# Replacements in a nanobody against archaeal thioredoxin

The target is an archaeal thioredoxin: MIKLTKRNFEQVVENSQKPVVVIFAGEWCPDCNAIYPYFQHLEETYGEEITFARAHVTKEKEFWPRKFDFQYIPTFIFFKDGTIWKKFRDEGDIERIEEVIKQVIDRE

The starting nanobody, numbered sequentially along its chain, is: EVQLVESGGGQVETGGSLRLSCQASGSDSSKYPFAWFRQRPGKEREFVATILAKSGSTTYGSSVKGRFTISRDNAKSTVYLQMNSLKPEDTAVYYCYAFRGGSKSWGQGTQVTVSS

All structures and outcomes described here come from computation, and none has been measured experimentally.

## Trial 1: L52I

The predicted effect of L52I on affinity is a decline from the starting design, which remains the incumbent. In the binder's CDR2, L52 rests against target Y38 and E95, and isoleucine keeps both partners. The contacts do not explain the decline, although branching closer to the backbone may fit less comfortably here.

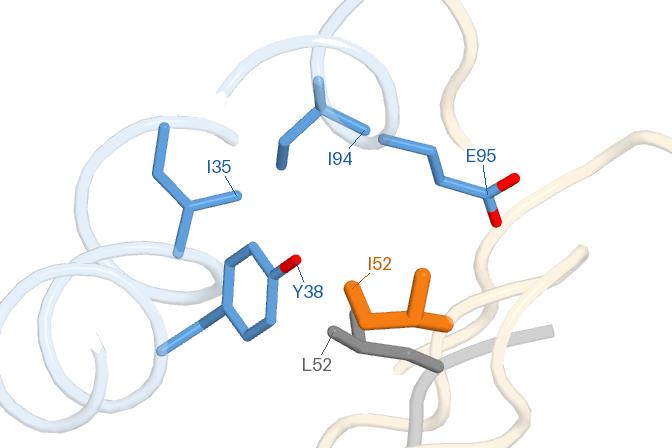
L52I is shown with target I35, Y38, I94 and E95, with the old side chain gray, the new one orange and target residues blue. Only one of the repeated predictions is pictured each time, with dashes for its possible hydrogen bonds; the text follows the consensus of the predictions, so the two can differ.

## Trial 2: T50M and R100N

If T50M and R100N are made, binding is likely to be poorer, so the incumbent stays. T50 in CDR2 hydrogen-bonds to the backbone of target A34, whereas methionine has no hydroxyl and lies against target Y38. In CDR3, R100 grazes target G92, while asparagine finds no lasting partner.

The pose shifts, and binder F47, S55 and K104 lose, respectively, their packing with target A34, hydrogen bond to E95 and salt bridge to D31. Either replacement could be responsible.

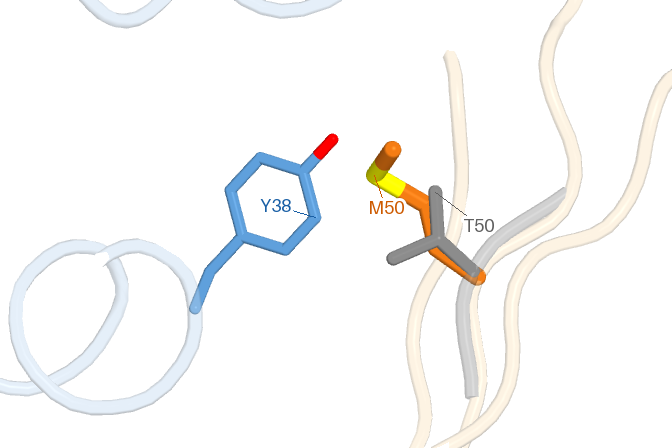
T50M is shown with target Y38, with the old binder overlaid on the new pose.

## Trial 3: A35D and S55P

Together, A35D and S55P lower predicted affinity sharply, and neither is kept. In the incumbent, A35 in CDR1 brushes target A34, and S55 in CDR2 hydrogen-bonds to target E95 through both backbone and side chain. The variant cannot be placed reliably. Proline has neither an amide hydrogen nor a hydroxyl to offer the glutamate, and aspartate may be costly to bury beside an alanine.

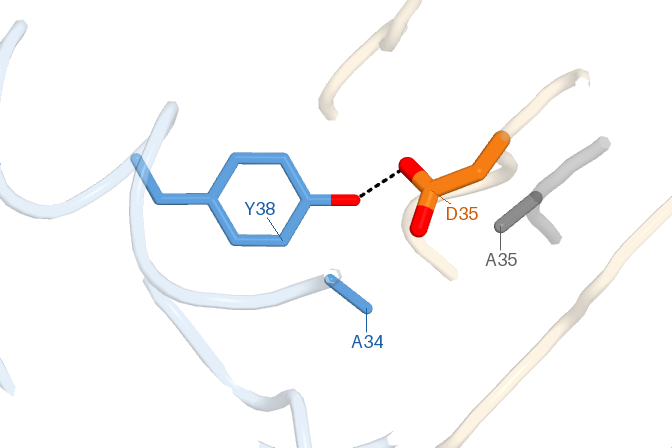
A35D is shown with target A34 and Y38.

## Trial 4: T59N

With T59N included, the binder is expected to underperform the incumbent, and threonine stays. This CDR2 position touches target P37 before and after the replacement, so the contacts give no clear cause. Threonine's methyl group may suit the nonpolar proline ring better than an amide does.

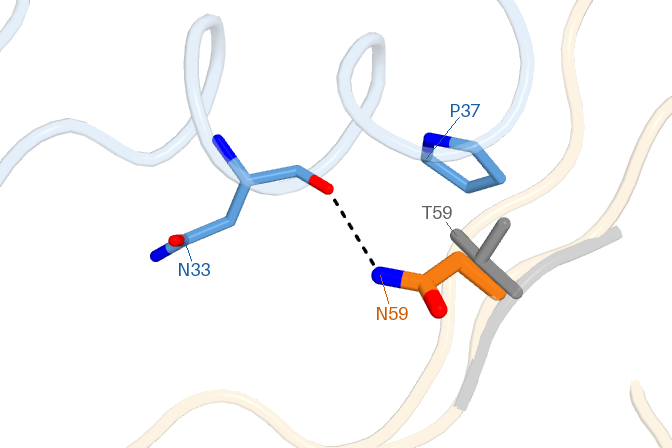
T59N is shown with target N33 and P37, with the old binder overlaid on the new pose.

## Trial 5: T50S and L52N

Compared with the incumbent, T50S with L52N is predicted to reduce affinity greatly, and the pair is dropped. No dependable model of the complex emerges. Serine could in principle preserve the hydrogen bond to the backbone of target A34, but asparagine puts a polar group where leucine meets target Y38 and E95. Both replacements remove nonpolar surface from CDR2, which may weaken its packing.

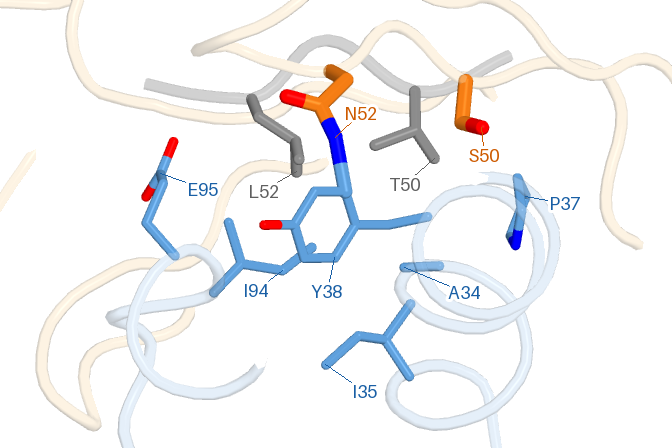
L52N and T50S are shown with target A34, I35, P37, Y38, I94 and E95.

## Trial 6: S55D

For S55D, the affinity prediction is a decline from the incumbent, so serine is retained. Its hydrogen bonds to target E95 disappear, and the aspartate sits near the similarly charged target E98. New contacts form elsewhere: binder P33 meets target E95, binder F99 meets target I94, and binder G101 makes a backbone hydrogen bond with target G92. These apparently cannot offset trading a hydrogen-bond donor for a negative charge beside an acidic helix.

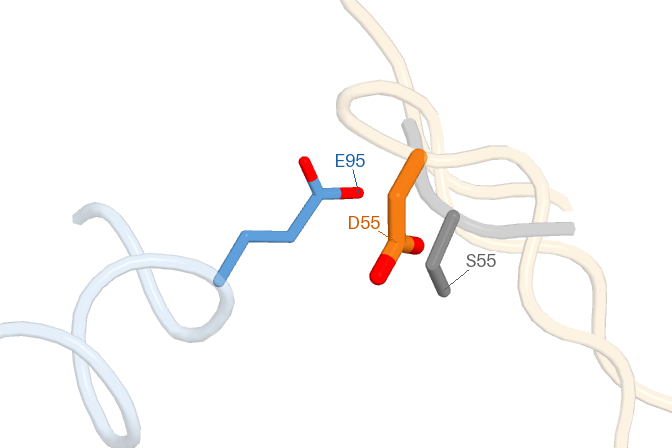
S55D is shown with target E95.

## Trial 7: R100P

If R100P is made, binding is likely to be much poorer, and the incumbent stands. The arginine has only marginal contact with target G92, yet the variant has no trustworthy placement. Losing so small a contact hardly explains this. Proline may instead restrict the backbone and distort CDR3.

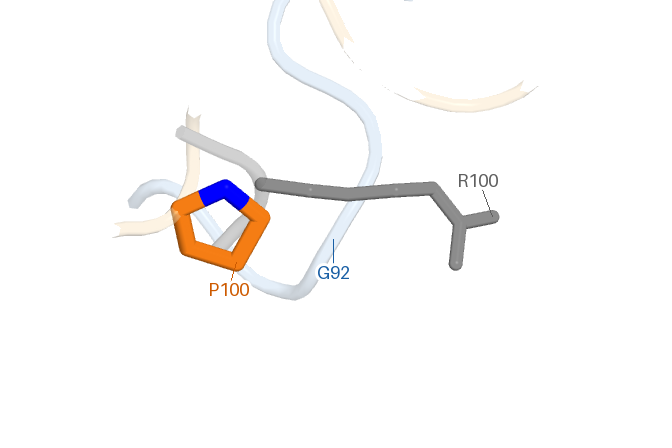
R100P is shown with target G92, with the variant overlaid on the earlier design's pose.

## Trial 8: F99Q and R100D

What F99Q and R100D do to this binder is lower its computed affinity steeply, so both are discarded. In the incumbent's CDR3, F99 lies against target A34, but the variant's binding geometry is uncertain. Glutamine gives up the aromatic surface, while aspartate brings negative charge toward the target loop bearing D90 and E91. The two possible costs cannot be separated here.

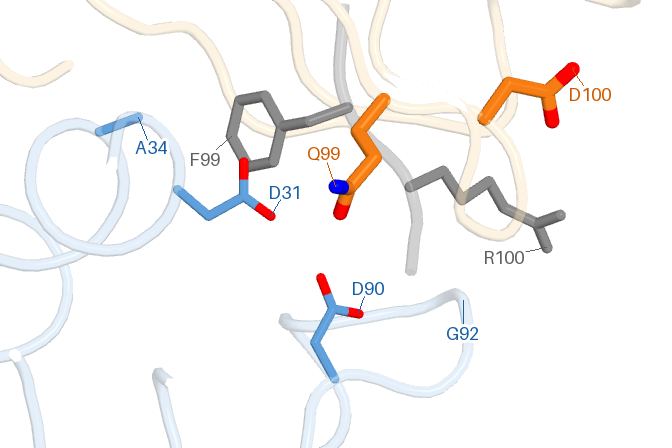
F99Q and R100D are shown with target D31, A34, D90 and G92, with the variant overlaid on the earlier design's pose.

## Trial 9: A35P and S55R

As long as A35P and S55R are both included, the binder is expected to fall far short of the incumbent, which stays. No reliable complex is obtained. Arginine might seem suited to target E95, but it may be too long to reproduce serine's close hydrogen bonds. Proline at binder position 35, where alanine only skims target A34, could also disturb the nanobody's fold.

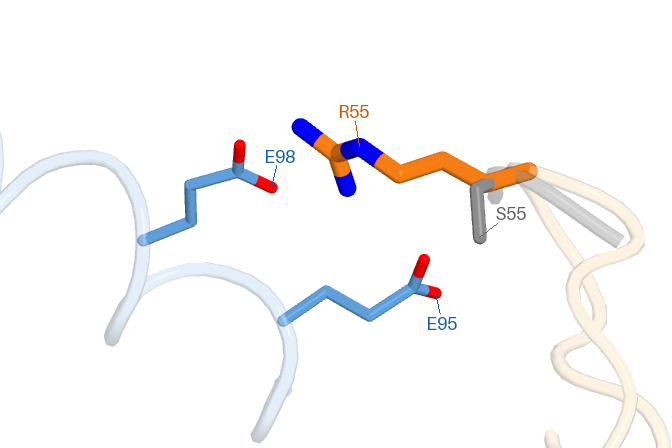
S55R is shown with target E95 and E98, with the variant overlaid on the earlier design's pose.

## Trial 10: K54R and K104R

K54R with K104R is predicted to enhance affinity, and this variant becomes the incumbent. In CDR2, K54 leans on target E95 and hydrogen-bonds to it through the binder backbone. R54 keeps that bond and adds salt bridges to target D93 and E99, although binder A53 loses its own backbone bond to E95. In CDR3, R104 packs and pairs with target D31 just as lysine does.

Arginine's broad guanidinium group can engage several carboxylates, so the new bridges are a plausible source of the gain. Neither replacement is tested alone, however.

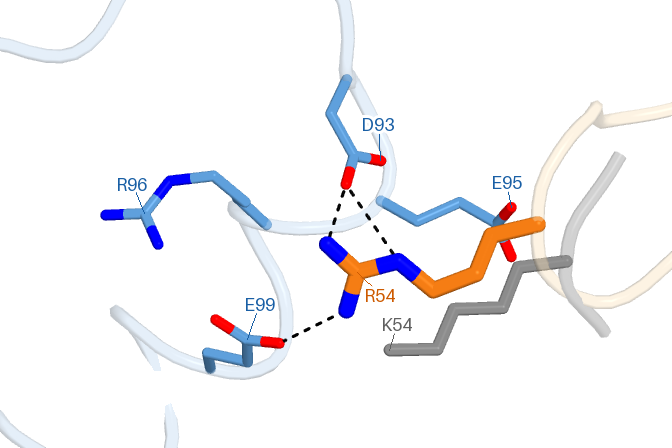
K54R is shown with target D93, E95, R96 and E99.

## Trial 11: F99A and G101L

The predicted effect of F99A with G101L is a large decline in affinity, and neither is carried forward. In the incumbent's CDR3, F99 covers target D31 and A34, and the G101 backbone hydrogen-bonds to target D90. The variant finds no well-defined position. Alanine may leave a gap where the ring sat, and leucine may prevent a turn that glycine allows.

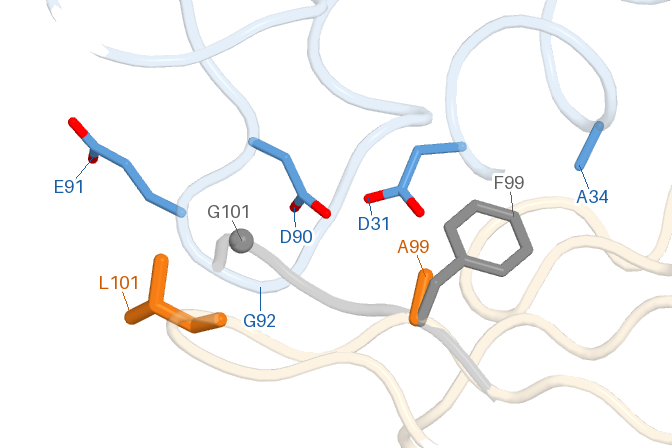
G101L and F99A are shown with target D31, A34, D90, E91 and G92, with the variant overlaid on the earlier design's pose.

## Trial 12: P33N

If P33N is made, binding is predicted to be better, giving a new incumbent. The proline in CDR1 lies at the edge of contact with target I94, and the asparagine only brushes target D90 and I94. Such faint contacts do not account for the gain. A freer backbone or a polar group beside the acidic loop may help.

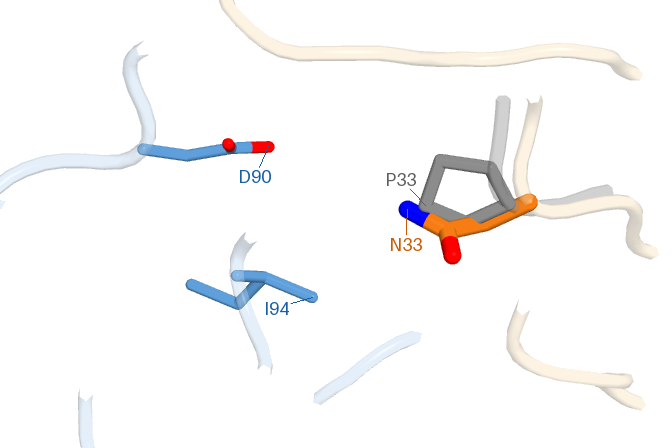
P33N is shown with target D90 and I94.

## Trial 13: T58F and F99I

Together, T58F and F99I lower modelled affinity severely, and the incumbent is unchanged. T58 in CDR2 has no persistent target contact, whereas binder F99 now spans target D31, A34 and I35. The variant's placement is unresolved. Isoleucine may lack the reach of the flat ring, though a bulky residue at binder position 58 could also be disruptive.

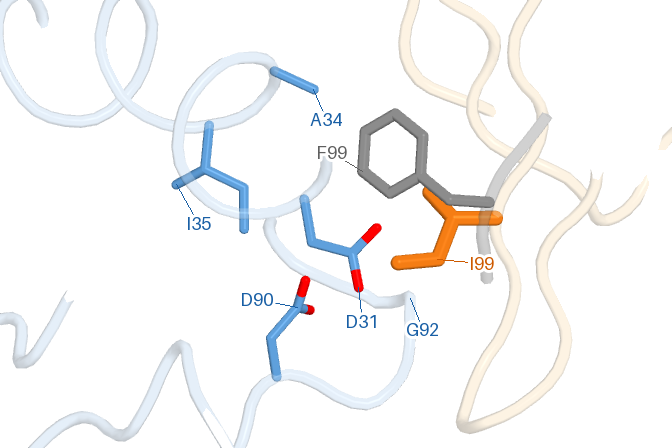
F99I is shown with target D31, A34, I35, D90 and G92.

## Trial 14: L52I and Y97F

With L52I and Y97F included, the binder is expected to trail the incumbent by a wide margin, so both are dropped. Binder I52 keeps target Y38 but loses E95. In CDR3, F97 still rests on target P30 and D31 but lacks the hydroxyl with which tyrosine hydrogen-bonds to D31.

Binder F37 and S57 gain packing with target A34 and Y38, respectively. Against this, binder F47 leaves target N33, and binder R54 and R100 lose hydrogen bonds to target E95 and G92. The decline exceeds that of L52I alone, suggesting that the hydroxyl matters, although the earlier trial uses a different incumbent.

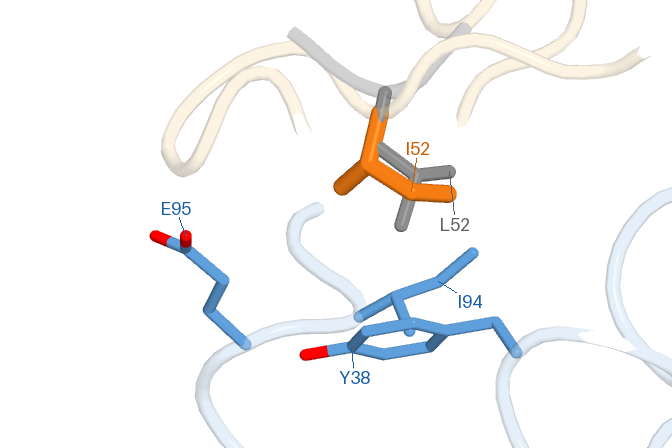
L52I is shown with target Y38, I94 and E95.

## Trial 15: F99L

F99L, compared with the incumbent, is predicted to reduce affinity greatly, and phenylalanine stays. Leucine retains contact with target D31 but not A34 or I35. Binder T50 also loses its packing against target A34, and binder R100 and G101 lose hydrogen bonds to target G92 and D90. This single replacement isolates binder position 99, and suggests that the ring both covers the target helix and holds CDR3 against the neighbouring loop.

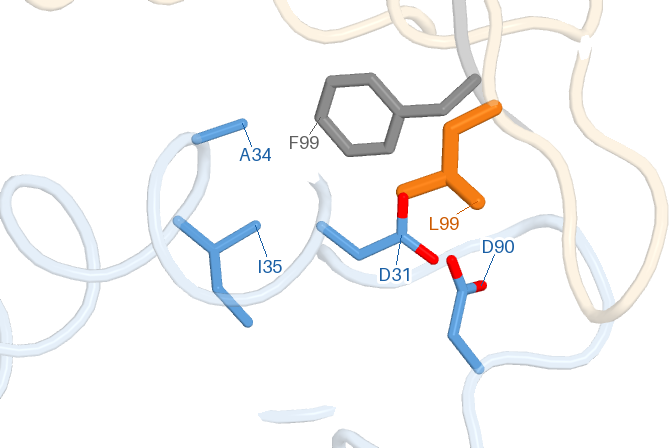
F99L is shown with target D31, A34, I35 and D90.

## Trial 16: G102S and R104K

For G102S with R104K, the affinity prediction is an improvement over the incumbent, and both are kept. In CDR3, G102 grazes target D90, whereas serine has no consistent partner. The restored lysine keeps the salt bridge to target D31 and adds packing there that the incumbent's arginine no longer makes. That closer fit or a less flexible loop could help, but the trial does not distinguish them.

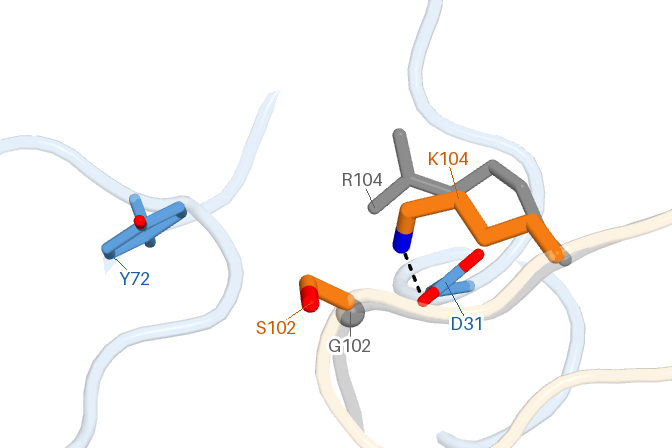
R104K and G102S are shown with target D31 and Y72.

## The resulting design

The best design carries P33N, K54R and G102S, with position 104 back at lysine. It is predicted to bind far better than the starting nanobody, and its interface is modelled with confidence.

Its sequence is: EVQLVESGGGQVETGGSLRLSCQASGSDSSKYNFAWFRQRPGKEREFVATILARSGSTTYGSSVKGRFTISRDNAKSTVYLQMNSLKPEDTAVYYCYAFRGSSKSWGQGTQVTVSS

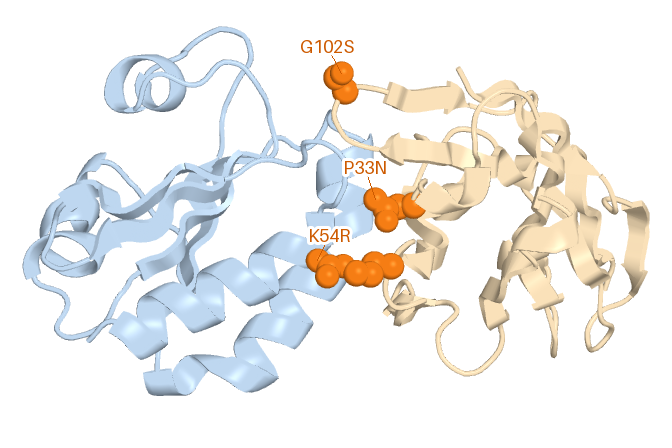
The whole final complex is shown with the target pale blue, the binder pale orange and the side chains that differ from the start as orange spheres.

## What this target wants from a binder

Along the target helix from P30 to Y38, the predictions favor aromatic and nonpolar packing. Binder F99 has the clearest support, since even leucine is a poor substitute, and L52 and T59 also outperform their tested replacements. Binder T50 and Y97 add hydrogen bonds through their hydroxyls. Framework residues F37, F47 and W106 cover the same helix but are untested.

Toward the target's acidic residues, the predictions favor well-placed positive charges and hydrogen-bond donors: binder R54 for target D93 and E99, the small S55 for target E95, and K104 for target D31. They also favor asparagine over proline at binder position 33, for reasons the contacts leave open.

The predictions argue against removing the ring at binder position 99, placing an acid at 55 or introducing proline at 100. Designs with proline at 35 or 55, or leucine at 101, also fare poorly, although that evidence comes only from paired replacements.